Mutating a nanobody against a RelE/StbE family toxin

How can a binder cover a largely nonpolar patch while also satisfying the charged side chains and backbone groups around it? That is the problem posed by this site on a bacterial mRNA interferase toxin of the RelE/StbE family, part of a type II toxin-antitoxin system. Its helices present alanines, leucines and a valine, with glutamates nearby and a strand alongside. Every structure and binding outcome here is a computer prediction, and none has been measured experimentally.

Target sequence: MAAYRVVLTPAAERQLAKMPHQAREMVAAVLVALGTNPRPTGCIKLSGTEDLWRIRVRQYRVIYQILDAELIVTIVKVGDRKDVYR

Starting nanobody (VHH) sequence: QVQLQESGGGLVQPGGSLRLSCSASGSLSGILVMGWYRQALGKQRELVANIFSSGSLSYIDSVKGRFTISRDNAKNMVYLQMNSLKPEDTAVYFCNALKLSGSTPGAVTVYWGQGTQVTVSS

Residues are numbered sequentially along each chain, not by an antibody scheme, and all mutations are in the binder. At the start, binder L98 and V110 in CDR3, with framework Y37 and W112, gather around target V32. Binder S54 hydrogen-bonds to target E25, and binder S101 to target E13. Each step mutates the current lead, the best design so far, beginning with the starting nanobody.

1. What does S54T/S56T/G102D do to binding? Result: Computed binding goes down sharply. In CDR2, S54 lies against target H21 and hydrogen-bonds to target E25, which binder S56 grazes. In CDR3, the backbone of G102 bonds to target E13. The mutant cannot be placed reliably on the target. An aspartate beside that glutamate may be repelled, but its effect cannot be separated from those of the threonines.

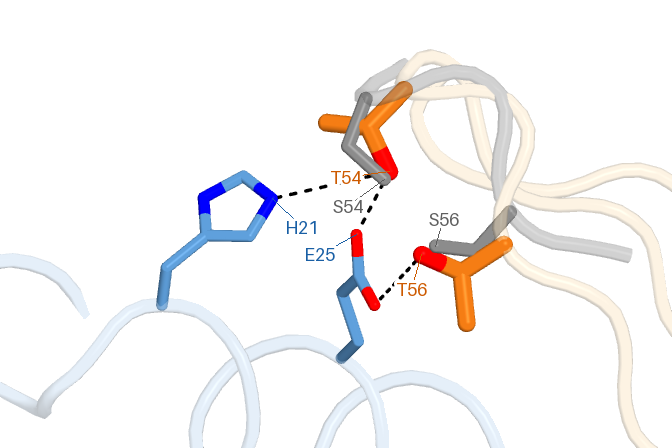
S54T and S56T beside target H21 and E25, with old side chains in gray, new ones in orange and target residues in blue. Dashes in these pictures mark polar contacts in a single prediction; the description keeps to bonds found in a majority of the models.

2. How does F52L/L98P/S101T fare? Result: The combination is predicted to be highly deleterious. In the current lead, F52 of CDR2 covers target E25 and A29, binder L98 rests on target A28, L31 and V32, and binder S101 bonds to target E13. No dependable binding mode remains. Proline could distort CDR3 while giving up nonpolar surface, though any of these mutations may contribute.

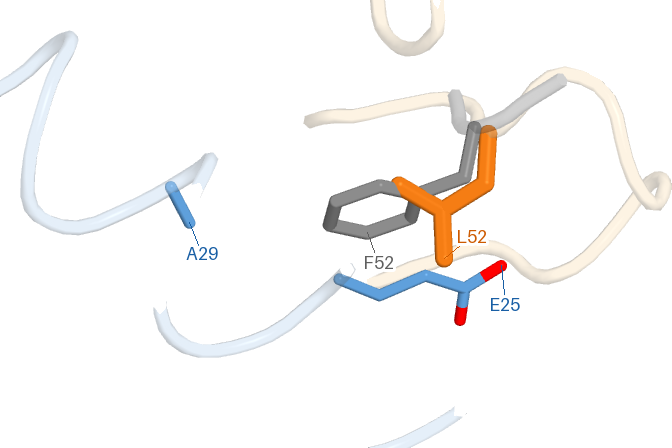
F52L near target E25 and A29, with the variant superimposed on the earlier pose.

3. What follows from V110L alone? Result: The modelled interaction gets much weaker. Binder V110 sits against target V6 on the strand and target V32 on a helix, whereas the leucine variant has no well-defined position on the target. Both side chains are nonpolar, so the likely difficulty is leucine's extra length or different branching.

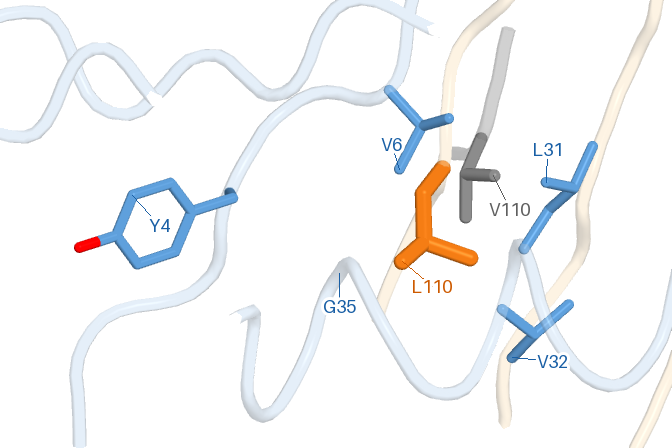
V110L among target Y4, V6, L31, V32 and G35.

4. What is the effect of N50D/F52N/L98F? Result: It is expected to reduce affinity greatly. Beforehand, N50 of CDR2 only brushes target A29, while binder F52 and L98 cover the helical surface from target E25 to V32. The new contacts are uncertain. Losing one aromatic ring, crowding in another and adding charge near a nonpolar patch are all plausible causes.

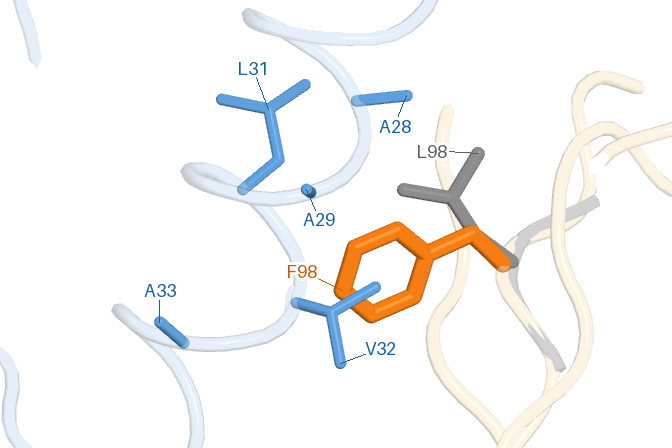
L98F overlaid on the earlier pose, with target A28, A29, L31, V32 and A33.

5. How does the design respond to V110W? Result: Computed binding drops steeply. Valine's fit against target V6 and V32 gives way to a complex with no trustworthy arrangement. Read together with step 3, this suggests that the space between strand and helix has little room for a larger side chain, however hydrophobic.

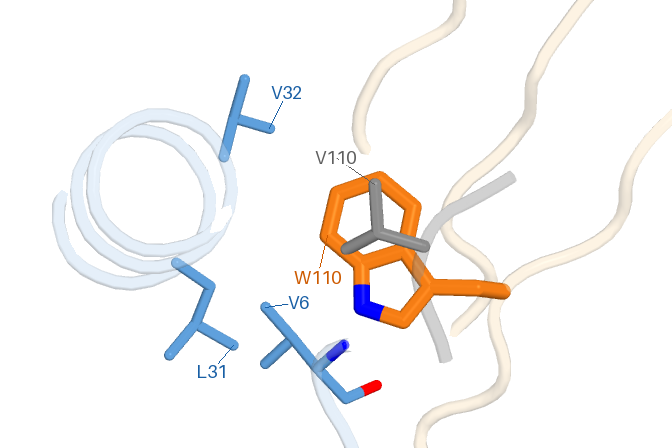
V110W beside target V6, L31 and V32.

6. What happens with L32F/G106L/V110N? Result: The set is predicted to be strongly deleterious. L32 of CDR1 leans on target L16, G106 of CDR3 skims target V7, and binder V110 meets target V6 and V32. The mutant's placement is unresolved. Asparagine is close to valine in size but polar, which may suit that spot poorly, although the other mutations confound the comparison.

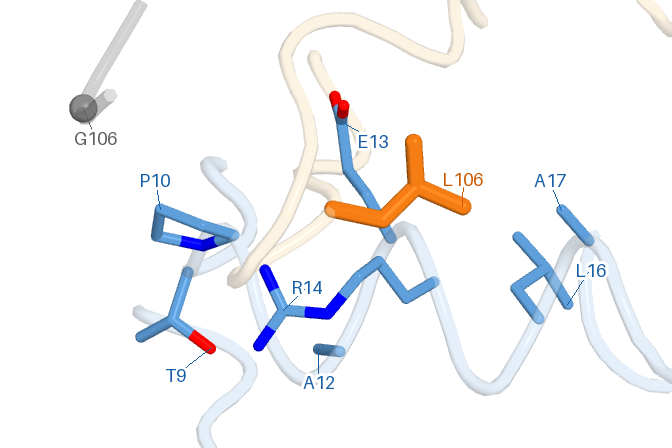
G106L superimposed on the earlier pose, near target residues including P10, E13 and A17.

7. Does the single hydroxyl added by F52Y matter? Result: The modelled interaction becomes far weaker. Phenylalanine lies over target E25 and A29, and with tyrosine the binder finds no convincing orientation. The hydroxyl might be costly to accommodate at the interface, but no dependable contacts are available to show this.

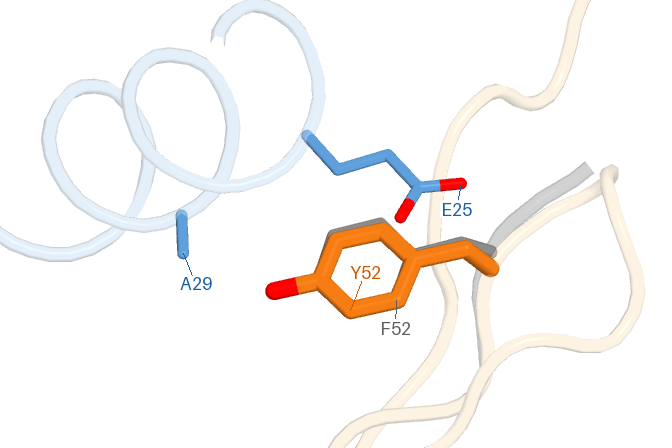
F52Y next to target E25 and A29.

8. What does S56V do in CDR2? Result: It is expected to reduce affinity severely. The serine makes only glancing contact with target E25, yet the valine variant cannot be positioned with any certainty. A small polar residue may be preferable near the carboxylate, but so light a contact does not explain so large a loss.

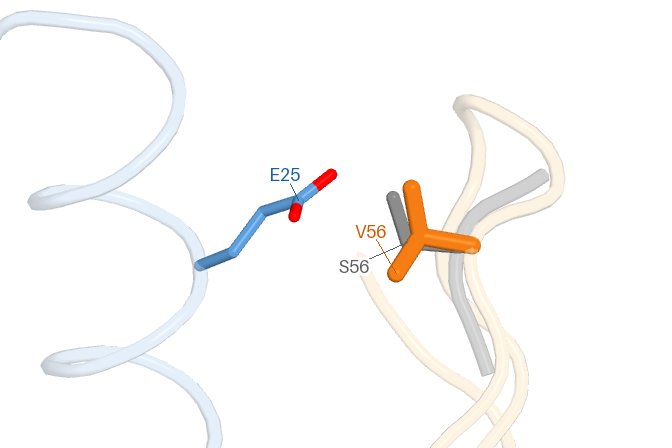
S56V and target E25, with the variant overlaid on the earlier pose.

9. How does L100Y in CDR3 compare with the current lead? Result: Computed binding goes down by a wide margin. The leucine rests against target E13, and the tyrosine variant yields no reliable complex. A larger, rigid ring could disturb the neighbouring hydrogen bonds from binder S101 and G102 to the same glutamate.

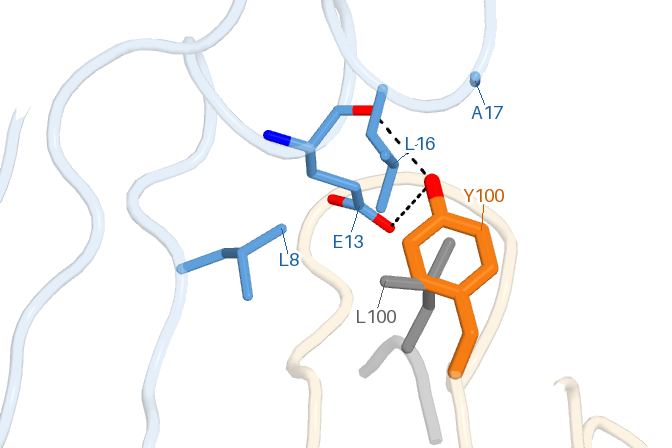
L100Y among target L8, E13, L16 and A17.

10. What comes of L98I, an exchange of isomers? Result: It is predicted to be very deleterious. Isoleucine keeps leucine's contact with target A28 and V32 but misses target L31, and the binder shifts. Binder V33 now meets target E25, and binder S53 hydrogen-bonds to target H21 and E25. Meanwhile binder S54 leaves target H21, and target E13 loses both the packing of binder L100 and the backbone bond from binder S101. Moving one branch point appears enough to unsettle distant contacts.

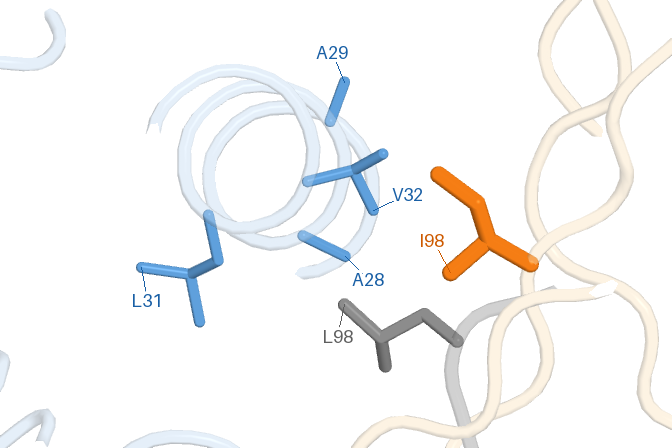
L98I facing target A28, A29, L31 and V32.

11. What do the charges of N50R/L98E/P105R bring? Result: The modelled interaction weakens drastically, leaving no clear binding mode. In the current lead, binder N50 scarcely reaches target A29 and binder P105 has no lasting contact, while binder L98 covers target A28, L31 and V32. Burying glutamate there is probably expensive, though the arginines may share responsibility.

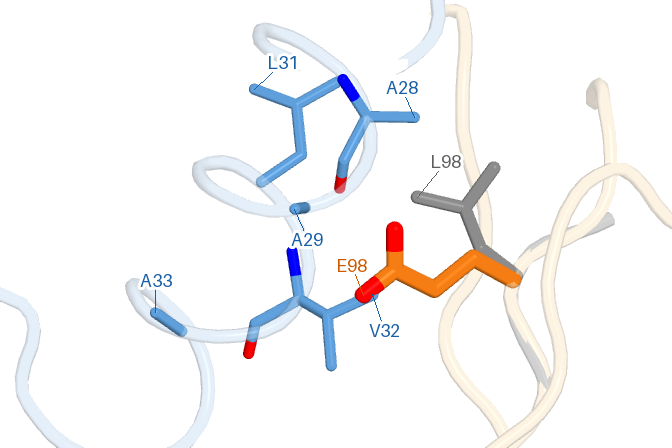
L98E placed on the earlier pose, beside target A28, A29, L31, V32 and A33.

12. What is the outcome of G30N/L32I/S58E? Result: Computed binding goes up, and this variant becomes the current lead. In CDR1, N30 has no persistent contact, like the glycine before it, while position 32 moves from target L16 to target E25 and A28. In CDR2, E58 just reaches target A29, where serine had no stable partner. Binder L100 also gains contact with target A17. Better packing along the helices may explain the gain, but no single mutation can be credited.

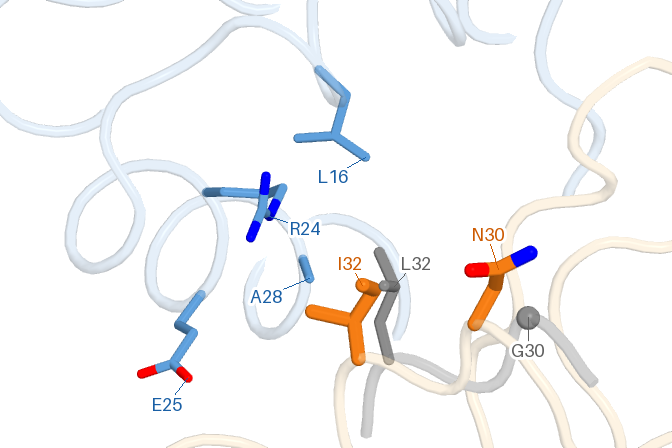
L32I and G30N with target L16, R24, E25 and A28.

13. How does F52Y behave in this new background? Result: It is again expected to reduce affinity greatly. The tyrosine covers target E25 and A29 just as phenylalanine does, and the differences appear in CDR3. Binder V108 gains contact with target E13, but binder L100 loses target E13 and A17, and binder T109 loses target L8. How the hydroxyl produces these remote changes is unclear.

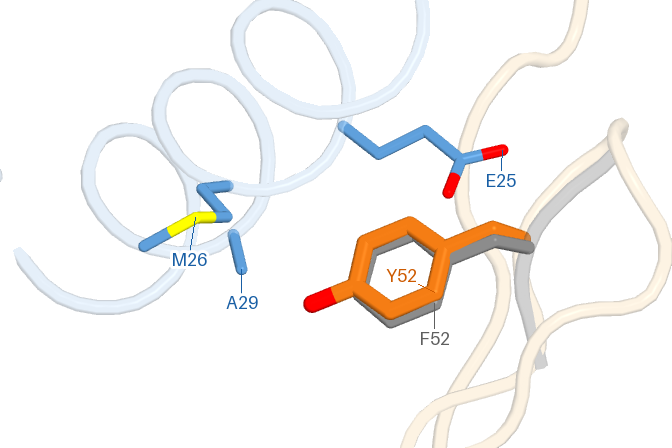
F52Y alongside target E25, M26 and A29.

14. What does V33K do in CDR1? Result: The modelled interaction gets far weaker. Valine lightly touches target A28 and V32, and the lysine variant has no settled placement. Even a marginal position may be unable to hold a long, charged side chain when it faces nonpolar surface.

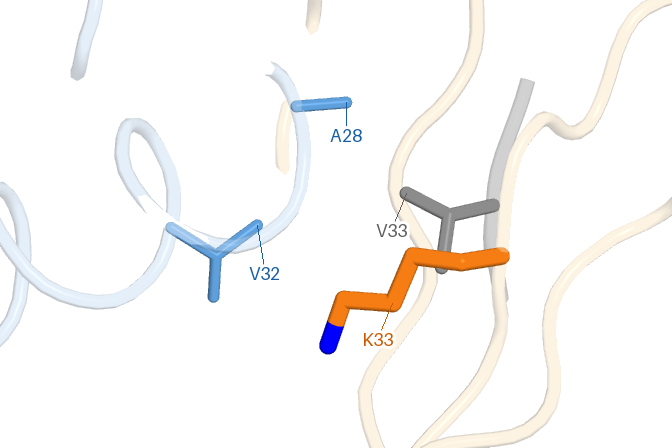
V33K near target A28 and V32.

15. How does F52W/S53A/L98A turn out? Result: Computed binding falls a long way. Binder F52 lies on target E25 and A29, binder S53 grazes target H21 and E25, and binder L98 faces the patch around target A28. The mutant's contacts cannot be assigned. Tryptophan may crowd the helix while alanine at 98 leaves a hollow, but these effects are not separated.

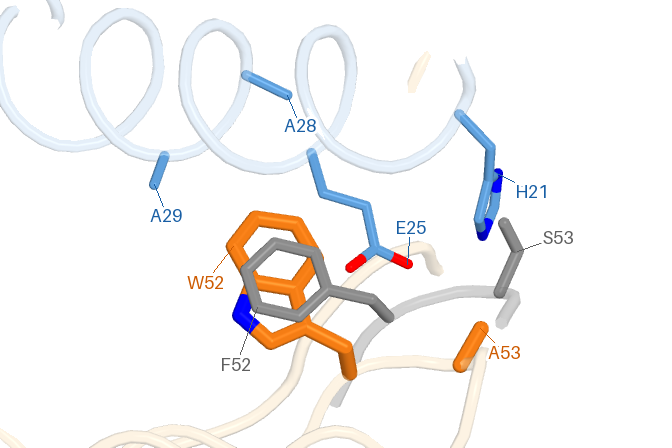
F52W and S53A with target H21, E25, A28 and A29.

16. What is the effect of T109A in CDR3? Result: The mutation is predicted to be beneficial and joins the current lead. Threonine rests against target L8, whereas alanine makes a backbone-to-backbone hydrogen bond with target V6, a pairing also seen in the starting design. Such a bond needs no side-chain atoms, and the smaller residue may let the main chains approach more comfortably.

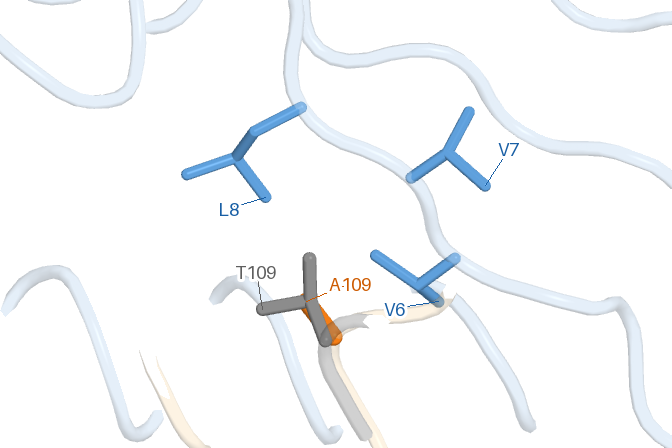
T109A along target V6, V7 and L8.

17. What happens next door with V108A? Result: It is expected to enhance affinity and is carried forward. Valine only skims target R5, V6 and V7. Alanine nestles against target L8 and E13, and its backbone hydrogen-bonds to that of target L8. Binder A109 trades its bond with target V6 for packing against target V7, binder I32 gains target L16, and binder P105 loses a contact with target P10. Removing bulk seems to let CDR3 settle differently along the strand.

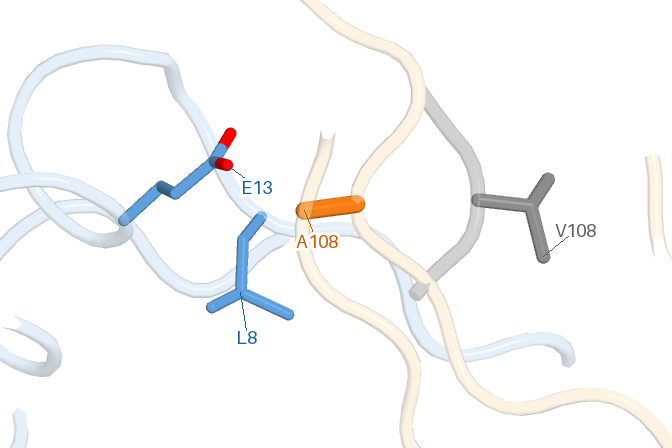
V108A with target L8 and E13, the earlier binder superimposed on the variant's pose.

18. How does L98N affect the current lead? Result: Computed binding goes down heavily. Leucine contacts target A28 in this background, and the asparagine variant has no credible docked arrangement. A polar amide is probably a poor match for this surface. Since isoleucine also fares badly, the position appears to need leucine's shape as well as its hydrophobicity.

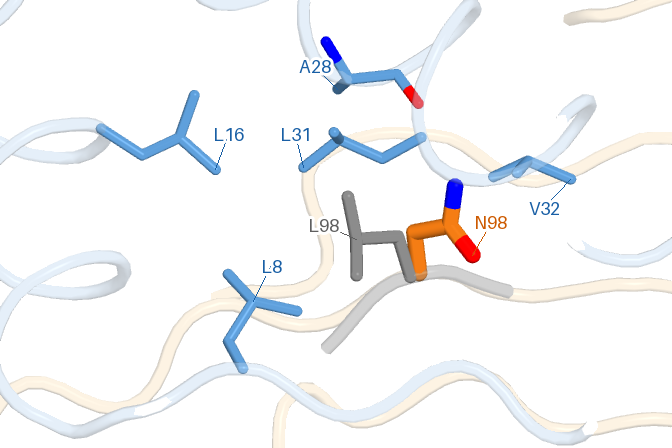
L98N overlaid on the earlier pose, among target L8, L16, A28, L31 and V32.

19. What does I32V change? Result: It is predicted to be roughly neutral, and the current lead keeps I32. Isoleucine touches target L16 and R24, while the shorter valine sits against target A28. This part of CDR1 seems able to exchange one set of packing partners for another at little cost.

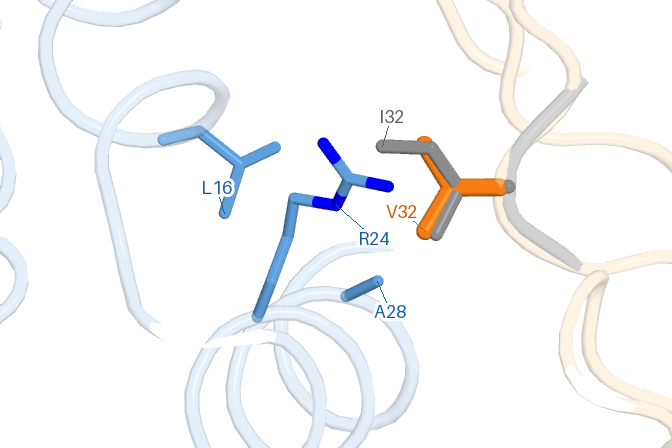
I32V with target L16, R24 and A28.

The best design overall comes from step 17 and carries G30N/L32I/S58E/V108A/T109A. Its modelled interaction is far stronger than that of the starting nanobody, and its interface is predicted with confidence.

Final sequence: QVQLQESGGGLVQPGGSLRLSCSASGSLSNIIVMGWYRQALGKQRELVANIFSSGSLEYIDSVKGRFTISRDNAKNMVYLQMNSLKPEDTAVYFCNALKLSGSTPGAAAVYWGQGTQVTVSS

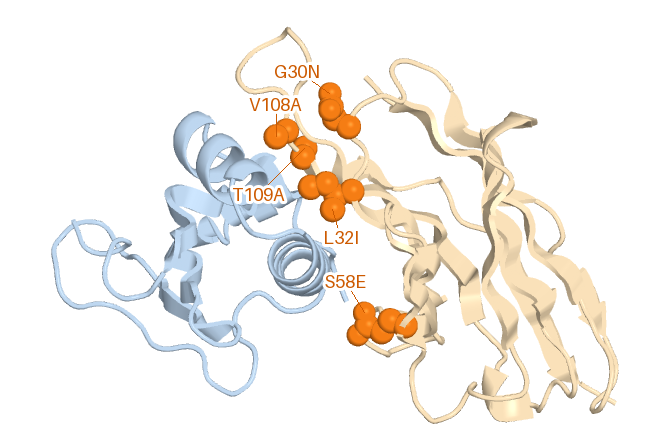
The whole final complex, with the target in pale blue, the binder in pale orange and side chains that differ from the start as orange spheres.

What, then, does this target want from a binder? The predictions favor closely fitted nonpolar side chains over its helical surface: phenylalanine at 52 against target E25 and A29, leucine at 98 against target A28, and valine at 110 between target V6 and V32. Position 32 is more forgiving, taking isoleucine or valine. The framework also takes part, although no step tests it. Binder Y37 and W112 cover target V32 and T36, binder R45 meets target T36, and binder Q39 hydrogen-bonds to the backbone of target M1.

Along the strand, the predictions favor small side chains and main-chain pairing. With alanine at 108 and 109, the backbones of binder A108 and V110 bond to target L8 and V6, respectively. The glutamates are met by serines, binder S54 at target E25 and binder S101 at target E13, with binder L100 also resting on target E13.

The changes to avoid, judged from single mutations, are a larger residue at 110, isoleucine or asparagine at 98, tyrosine at 52 or 100, lysine at 33 and valine at 56. Several of these look conservative on paper, so at this site the predictions favor matching a side chain's exact shape as well as its chemical class.